# Designing a minibinder for a thioredoxin-like fold domain-containing protein from Actinomycetota

Target sequence: MVDVLVVTSPACHLCEDALEALGELAPAYSLTVREIPIGSVEGQAAFERFRPPLPPFVIIDGELFSSGRLPRKKLRKHLERAKAVV

Starting binder: GPSNMSEAEAVAAQKKLEVERFDEKYGGDEGHDAFMKKTPADVYAEFRAKARKKVPADDARLIVRVFKRDHFPGVDLPDG

A model of the two together, with the target as the first chain:
Amino acid sequence: MVDVLVVTSPACHLCEDALEALGELAPAYSLTVREIPIGSVEGQAAFERFRPPLPPFVIIDGELFSSGRLPRKKLRKHLERAKAVV
Amino acid sequence: GPSNMSEAEAVAAQKKLEVERFDEKYGGDEGHDAFMKKTPADVYAEFRAKARKKVPADDARLIVRVFKRDHFPGVDLPDG
Repeated sequence: MVDVLVVTSPACHLCEDALEALGELAPAYSLTVREIPIGSVEGQAAFERFRPPLPPFVIIDGELFSSGRLPRKKLRKHLERAKAVV
Repeated sequence: GPSNMSEAEAVAAQKKLEVERFDEKYGGDEGHDAFMKKTPADVYAEFRAKARKKVPADDARLIVRVFKRDHFPGVDLPDG
């Protein structure tokens, strides 16, 4: 099970794109995806911890994975590597 | 000037312009590592510069203000 947190801003195409990609991958890679707004307490805490350059912030298993446009190829490689660890 | 851009129009313009800016400058997965080295201040400055080149100054100020408000709540950044 891979925990994915997506911190979003209002009216954000890059956020919509990230959530769509993660939703498509969730069944194959057993992702648990949560979305929280950047303006929320938890969203602001994530911003203060990681100081990423632009929403969306994609945090995988508690570590910053991406900011801005979600890199789909890098994401698939990351998820494949996580599956192969034995 | 004569700009009567509503907040809803500024939100829509901001949304479109940010996607265009990102694709123009950082395109695809290969630009990701370079983008991850940026700060919020860097991104804001780049967006502001792009907006001011693409639309009249009064429209750009509103679009940039919406961008700042929505993506960087609570961050100390210059006005649009």

The structures and binding effects described here, however plausible, are computed predictions rather than measurements.

## Across the binding face

Problem. Comment on whether F72→R, in the loop after binder helix 4, favours or disfavours predicted binding.

Solution. It strongly disfavours predicted binding. F72 lies against target P53 and L54, whereas arginine finds no lasting partner. The binder shifts, rearranging the contacts of its helix 1. A charged side chain probably suits this nonpolar patch poorly.

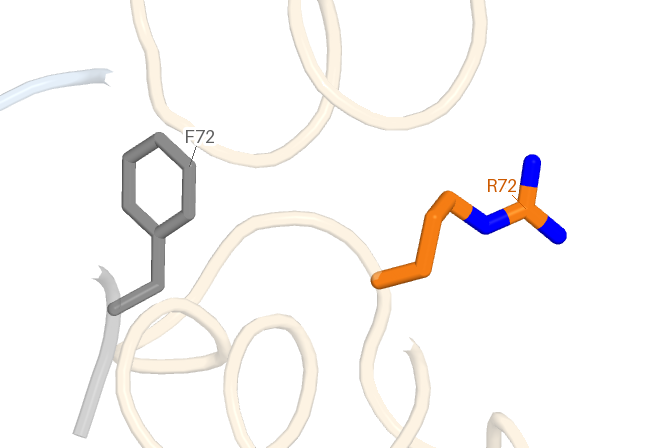
F72→R, with the old binder laid onto the new pose, the old side chain gray and the new one orange; target residues, blue in these close-ups, are too distant to be drawn. Each close-up shows one of several predicted models, with close polar atoms joined by dashes; only those that persist from model to model count as bonds in the text.

Problem. Does H32→V, in binder helix 2, push the predicted affinity up or down?

Solution. Neither direction, it seems. Histidine touches target S66, P71 and K74, while the smaller valine reaches only P71. Binder P40 gains a contact with target P52. Histidine's extra reach appears dispensable, though the substitution is not kept.

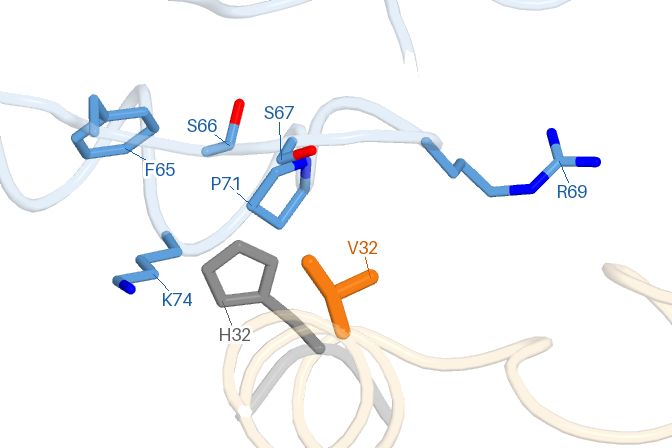
H32→V beside target S66, P71 and K74.

Problem. Say whether V43→Y, in binder helix 3, raises modelled binding.

Solution. It doesn't; modelled binding is flat. Valine meets target P53 and L54, and tyrosine only L54. Elsewhere, binder H32 gains a hydrogen bond to the backbone of target S67, while binder D29 loses one to that of target K73. Gains and losses may cancel, and valine stays.

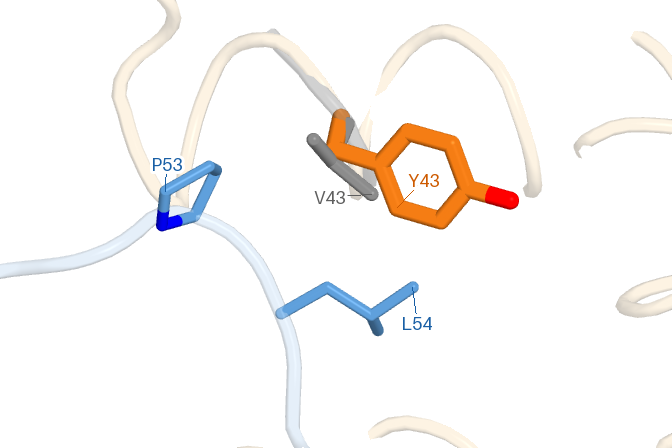
V43→Y beside target P53 and L54.

Problem. Is the H71→I mutant, altered in binder helix 4, a predicted improvement or regression over the best design so far?

Solution. A large predicted regression. Histidine hydrogen-bonds to target S9 and nestles against S9, C12, L54 and P55. Isoleucine retains only P55. The site seems to suit a flat ring that can both pack and hydrogen-bond.

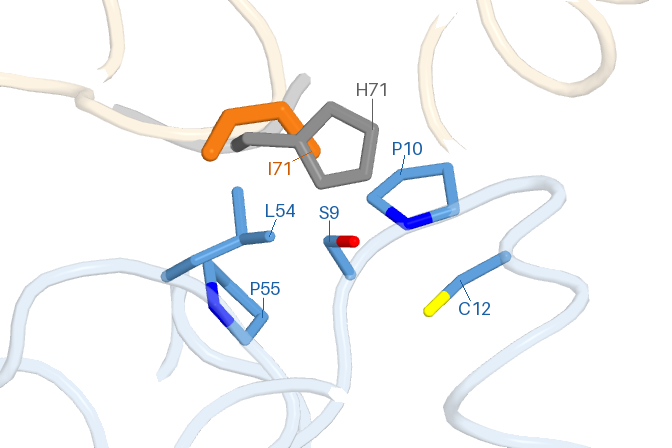
H71→I among target S9, P10, C12, L54 and P55.

Problem. Would the binder be expected to bind better or worse after D23→R, in its helix 1?

Solution. Much worse, by prediction. Aspartate forms a salt bridge with target R69, and with arginine the binder has no reliable modelled placement. Repulsion between the two positive charges is a likely cause, although this mutant alone cannot separate that from the loss of the bridge.

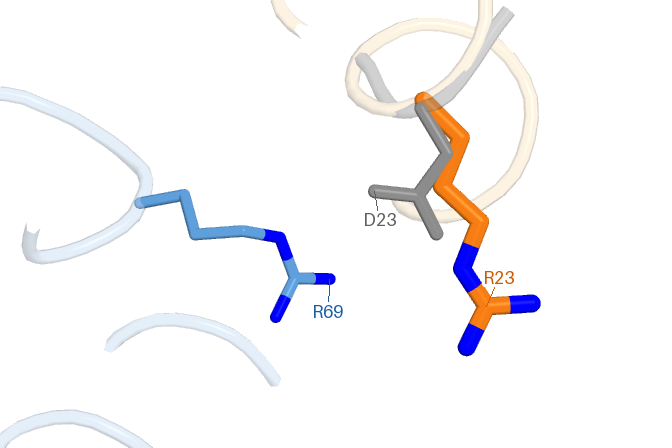
D23→R near target R69, with the mutant laid onto the earlier pose.

## Around target P53, L54 and P55

Problem. Comment on whether K38→M, in the loop between binder helices 2 and 3, favours or disfavours predicted binding.

Solution. It does neither in the prediction. Both long side chains only graze target P53, so lysine's charge seems unnecessary. Binder D29 also loses its backbone-directed hydrogen bonds to target K73 and K74 without evident cost. The starting design remains the best design so far.

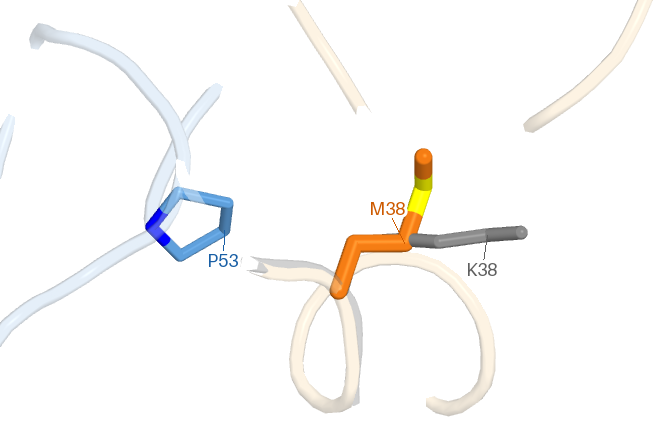
K38→M beside target P53.

Problem. What is your view on whether H71→L, in binder helix 4, moves the predicted affinity up or down?

Solution. Down, in the model, though less steeply than with isoleucine. Leucine preserves contact with target S9, L54 and P55 but loses C12 and the hydrogen bond to S9. Its fuller packing may explain the milder loss, yet neither aliphatic side chain replaces histidine.

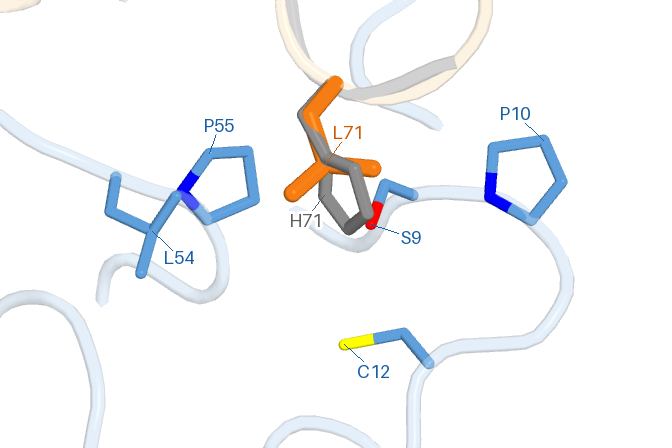
H71→L among target S9, P10, C12, L54 and P55.

Problem. Say whether the binder loop substitution F72→E raises modelled binding.

Solution. It doesn't; it lowers modelled binding sharply. With glutamate in place of the ring that covers target P53 and L54, no dependable pose emerges. Both charges fare badly here, which points to a need for nonpolar surface.

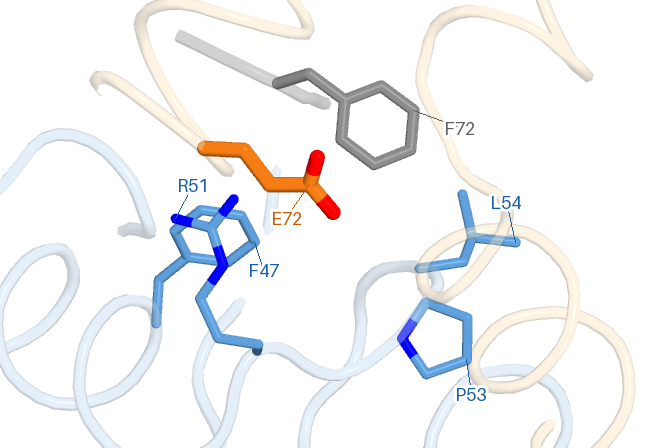
F72→E near target F47, R51, P53 and L54, with the mutant laid onto the earlier pose.

Problem. In predicted binding, is V43→L, in binder helix 3, an improvement or a regression?

Solution. A predicted regression. Leucine touches target P53 and L54 just as valine does. Farther off, binder K15 loses its salt bridge to target E16, and binder F22 leaves target L14 and G68. Leucine's shape may nudge the binder out of register, but bulk alone is no explanation, since tyrosine is tolerated.

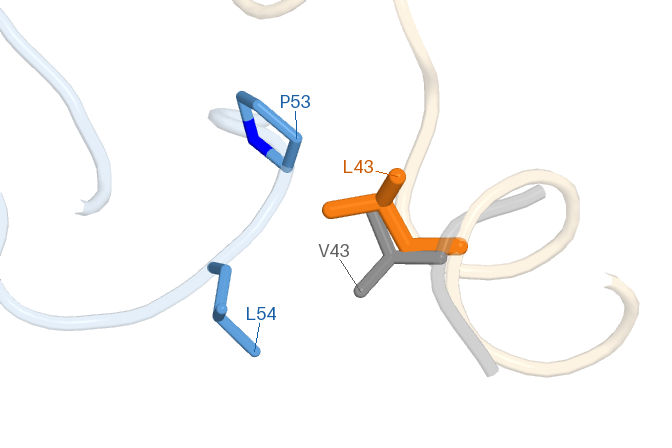
V43→L beside target P53 and L54.

Problem. Should the binder bind better or worse, in the model, after F72→N in its C-terminal loop?

Solution. Worse, the model suggests. Asparagine holds neither target P53 nor L54, and neighbouring binder H71 also loses L54. The penalty is smaller than with arginine or glutamate, consistent with lost packing being costly and charge adding to the cost.

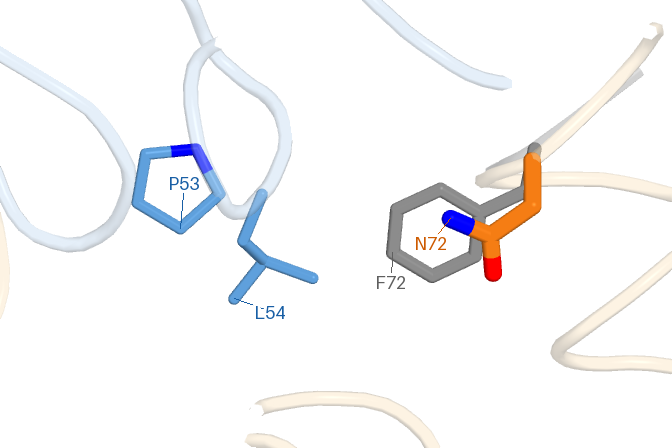
F72→N beside target P53 and L54.

Problem. Comment on whether K38→D, just before binder helix 3, favours or disfavours predicted binding.

Solution. It heavily disfavours predicted binding. Lysine merely brushes target P53, yet the aspartate mutant cannot be placed with confidence. So faint a contact does not explain this. Because methionine is tolerated, the trouble may be aspartate's negative charge or its short, polar shape.

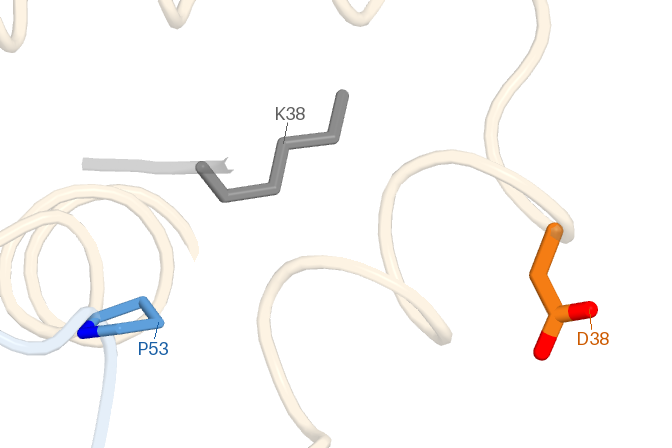
K38→D near target P53, with the mutant laid onto the earlier pose.

## Along binder helices 1 and 2

Problem. Does Q14→M, in binder helix 1, push the predicted affinity up or down?

Solution. Up, by prediction, and this mutant becomes the best design so far. Both side chains only skim target A11. Binder P40 gains target P52, while binder K15 loses its salt bridge to target E16. These contacts do not explain the gain, though methionine may suit the helix or the small nonpolar neighbour better.

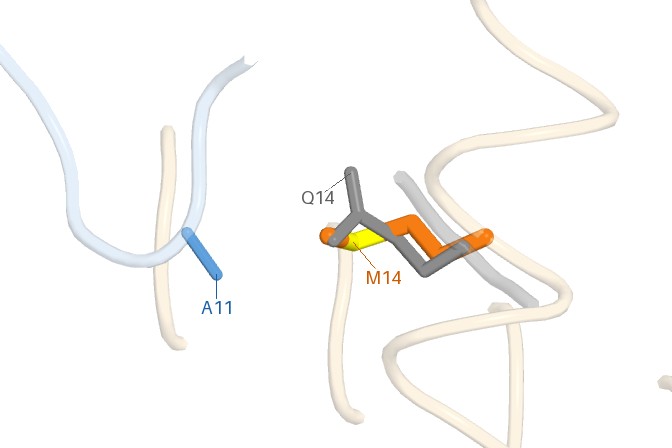
Q14→M beside target A11.

Problem. Say whether D23→Y, in binder helix 1, raises modelled binding now that M14 is in place.

Solution. It doesn't; modelled binding is level, so aspartate stays. Tyrosine gives up the salt bridge to target R69 and makes no persistent contact instead. The bridge thus looks dispensable, suggesting that D23→R suffers mainly from its positive charge.

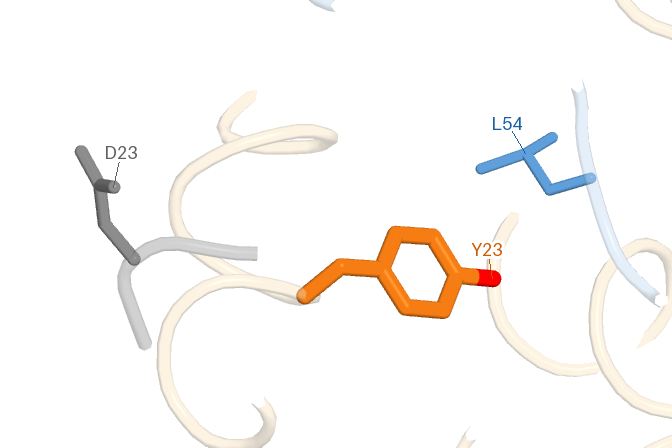
D23→Y with target L54, the old binder laid onto the new pose.

Problem. Is the D33→S mutant, altered in binder helix 2, a predicted improvement or regression over the best design so far?

Solution. Neither; it is predicted to perform on par and is not kept. Aspartate pairs with target K74, while serine has no stable partner. Salt bridges exposed to water often contribute little, which may be the case here.

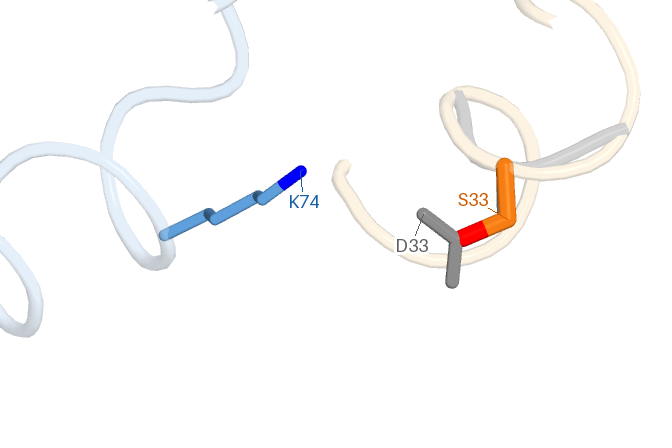
D33→S near target K74.

Problem. Would the binder be expected to bind better or worse after E18→V, in its helix 1?

Solution. Better, in the prediction, and V18 joins M14 in the best design so far. Glutamate has no consistent contact in the M14 design, whereas valine lightly touches target L14 and L54. Binder H71 also gains target C12, and binder P73 a backbone hydrogen bond to target Q44. Removing a charge beside two leucines plausibly helps.

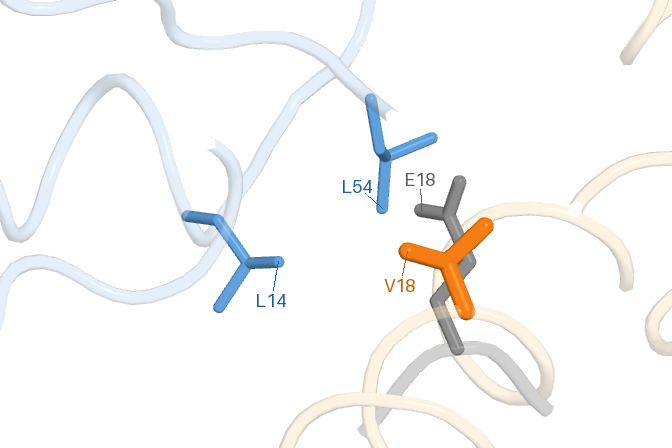
E18→V near target L14 and L54.

Problem. Comment on whether R21→W, in binder helix 1, favours or disfavours predicted binding.

Solution. It favours predicted binding and is carried forward with M14 and V18. Arginine has no regular partner, but tryptophan rests against target L54. Binder F22 trades target L54 for L14, binder K15 recovers its salt bridge to target E16, and the hydrogen bond to target Q44 disappears. The broad ring probably helps by shielding L54 from water.

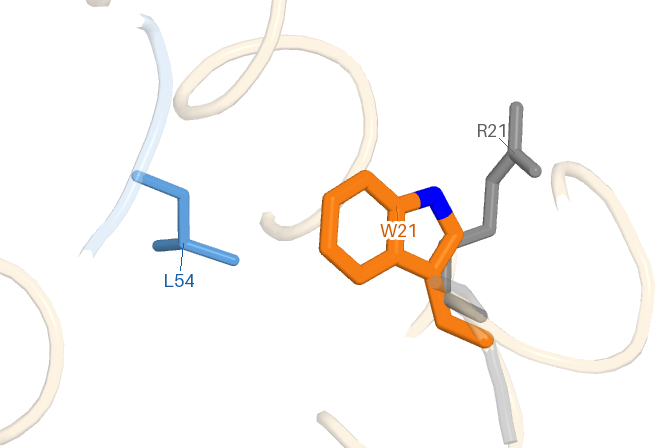
R21→W beside target L54.

Problem. How do you expect K15→L, in binder helix 1, to move the affinity: up or down?

Solution. Neither way, according to the prediction, so lysine stays. It lies along target A11 and H13 and forms a salt bridge with E16. Leucine keeps A11 and H13, loses the bridge and adds C12. Packing may compensate for the lost charge pair.

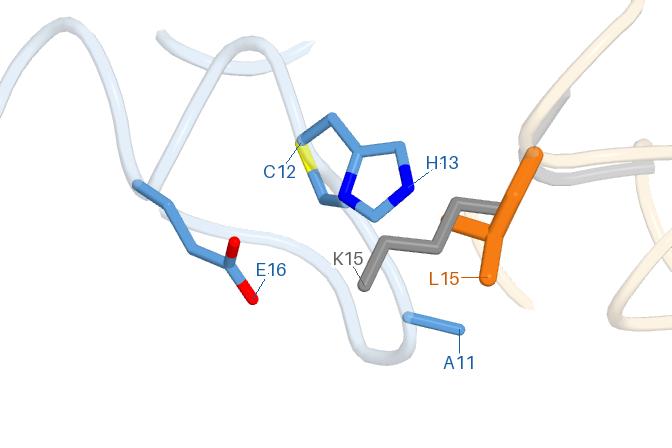
K15→L among target A11, C12, H13 and E16.

## The binder's C-terminal region

Problem. Say whether V75→L, in the binder's C-terminal loop, raises modelled binding.

Solution. It doesn't; modelled binding is about the same, and valine stays. Both side chains meet target F47. Binder F72 now also reaches F47, and binder P73 regains its backbone hydrogen bond to target Q44, without evident benefit. Either aliphatic residue seems adequate.

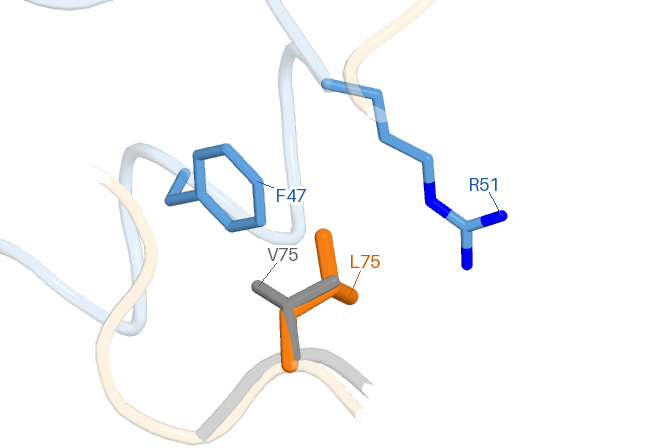
V75→L beside target F47 and R51.

Problem. In predicted binding, is F67→L, in binder helix 4, an improvement or a regression?

Solution. Neither; the prediction is comparable, and the substitution is not kept. Phenylalanine touches target L54, whereas leucine makes no lasting contact, and binder F72 slips off target P53. With several other binder residues around L54, this ring may be partly redundant.

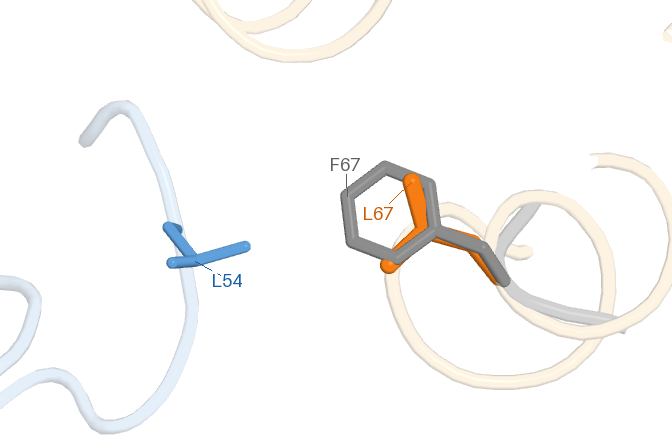
F67→L near target L54.

## The interface as a whole

The best design overall carries Q14→M, E18→V and R21→W. It has a confidently modelled interface and is predicted to bind far better than the starting design.

Final binder: GPSNMSEAEAVAAMKKLVVEWFDEKYGGDEGHDAFMKKTPADVYAEFRAKARKKVPADDARLIVRVFKRDHFPGVDLPDG

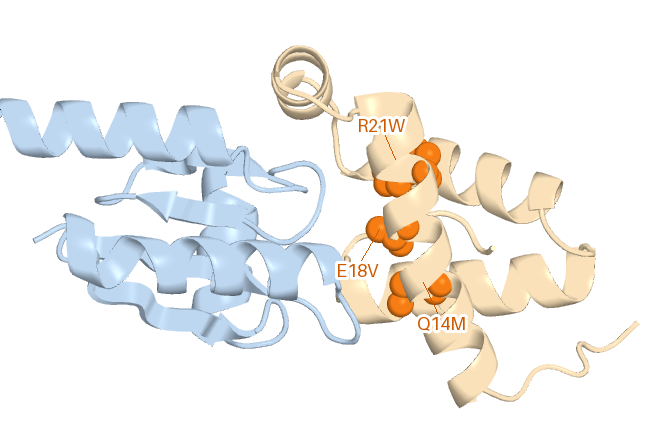
The final complex, with the target pale blue, the binder pale orange and the side chains that differ from the start shown as orange spheres.

The predictions favour nonpolar cover for target P53 and L54, supplied by binder W21, F35, V43, F67 and F72. Phenylalanine at binder position 72 outperforms every polar or charged replacement tried. Histidine at 71, which combines packing with a hydrogen bond to target S9, does better than either aliphatic alternative. Along helix 1, the model prefers nonpolar side chains at 14, 18 and 21. Binder F22 and M36 add packing on neighbouring target surfaces, though they, like F35, are untested.

Salt bridges from binder positions 15, 23 and 33 each appear dispensable, and positions 32, 67 and 75 tolerate the aliphatic substitutions tried. The predictions argue against charged or small polar residues at binder position 72, aliphatic residues at 71, leucine at 43, aspartate at 38 and a positive charge at 23, opposite target R69.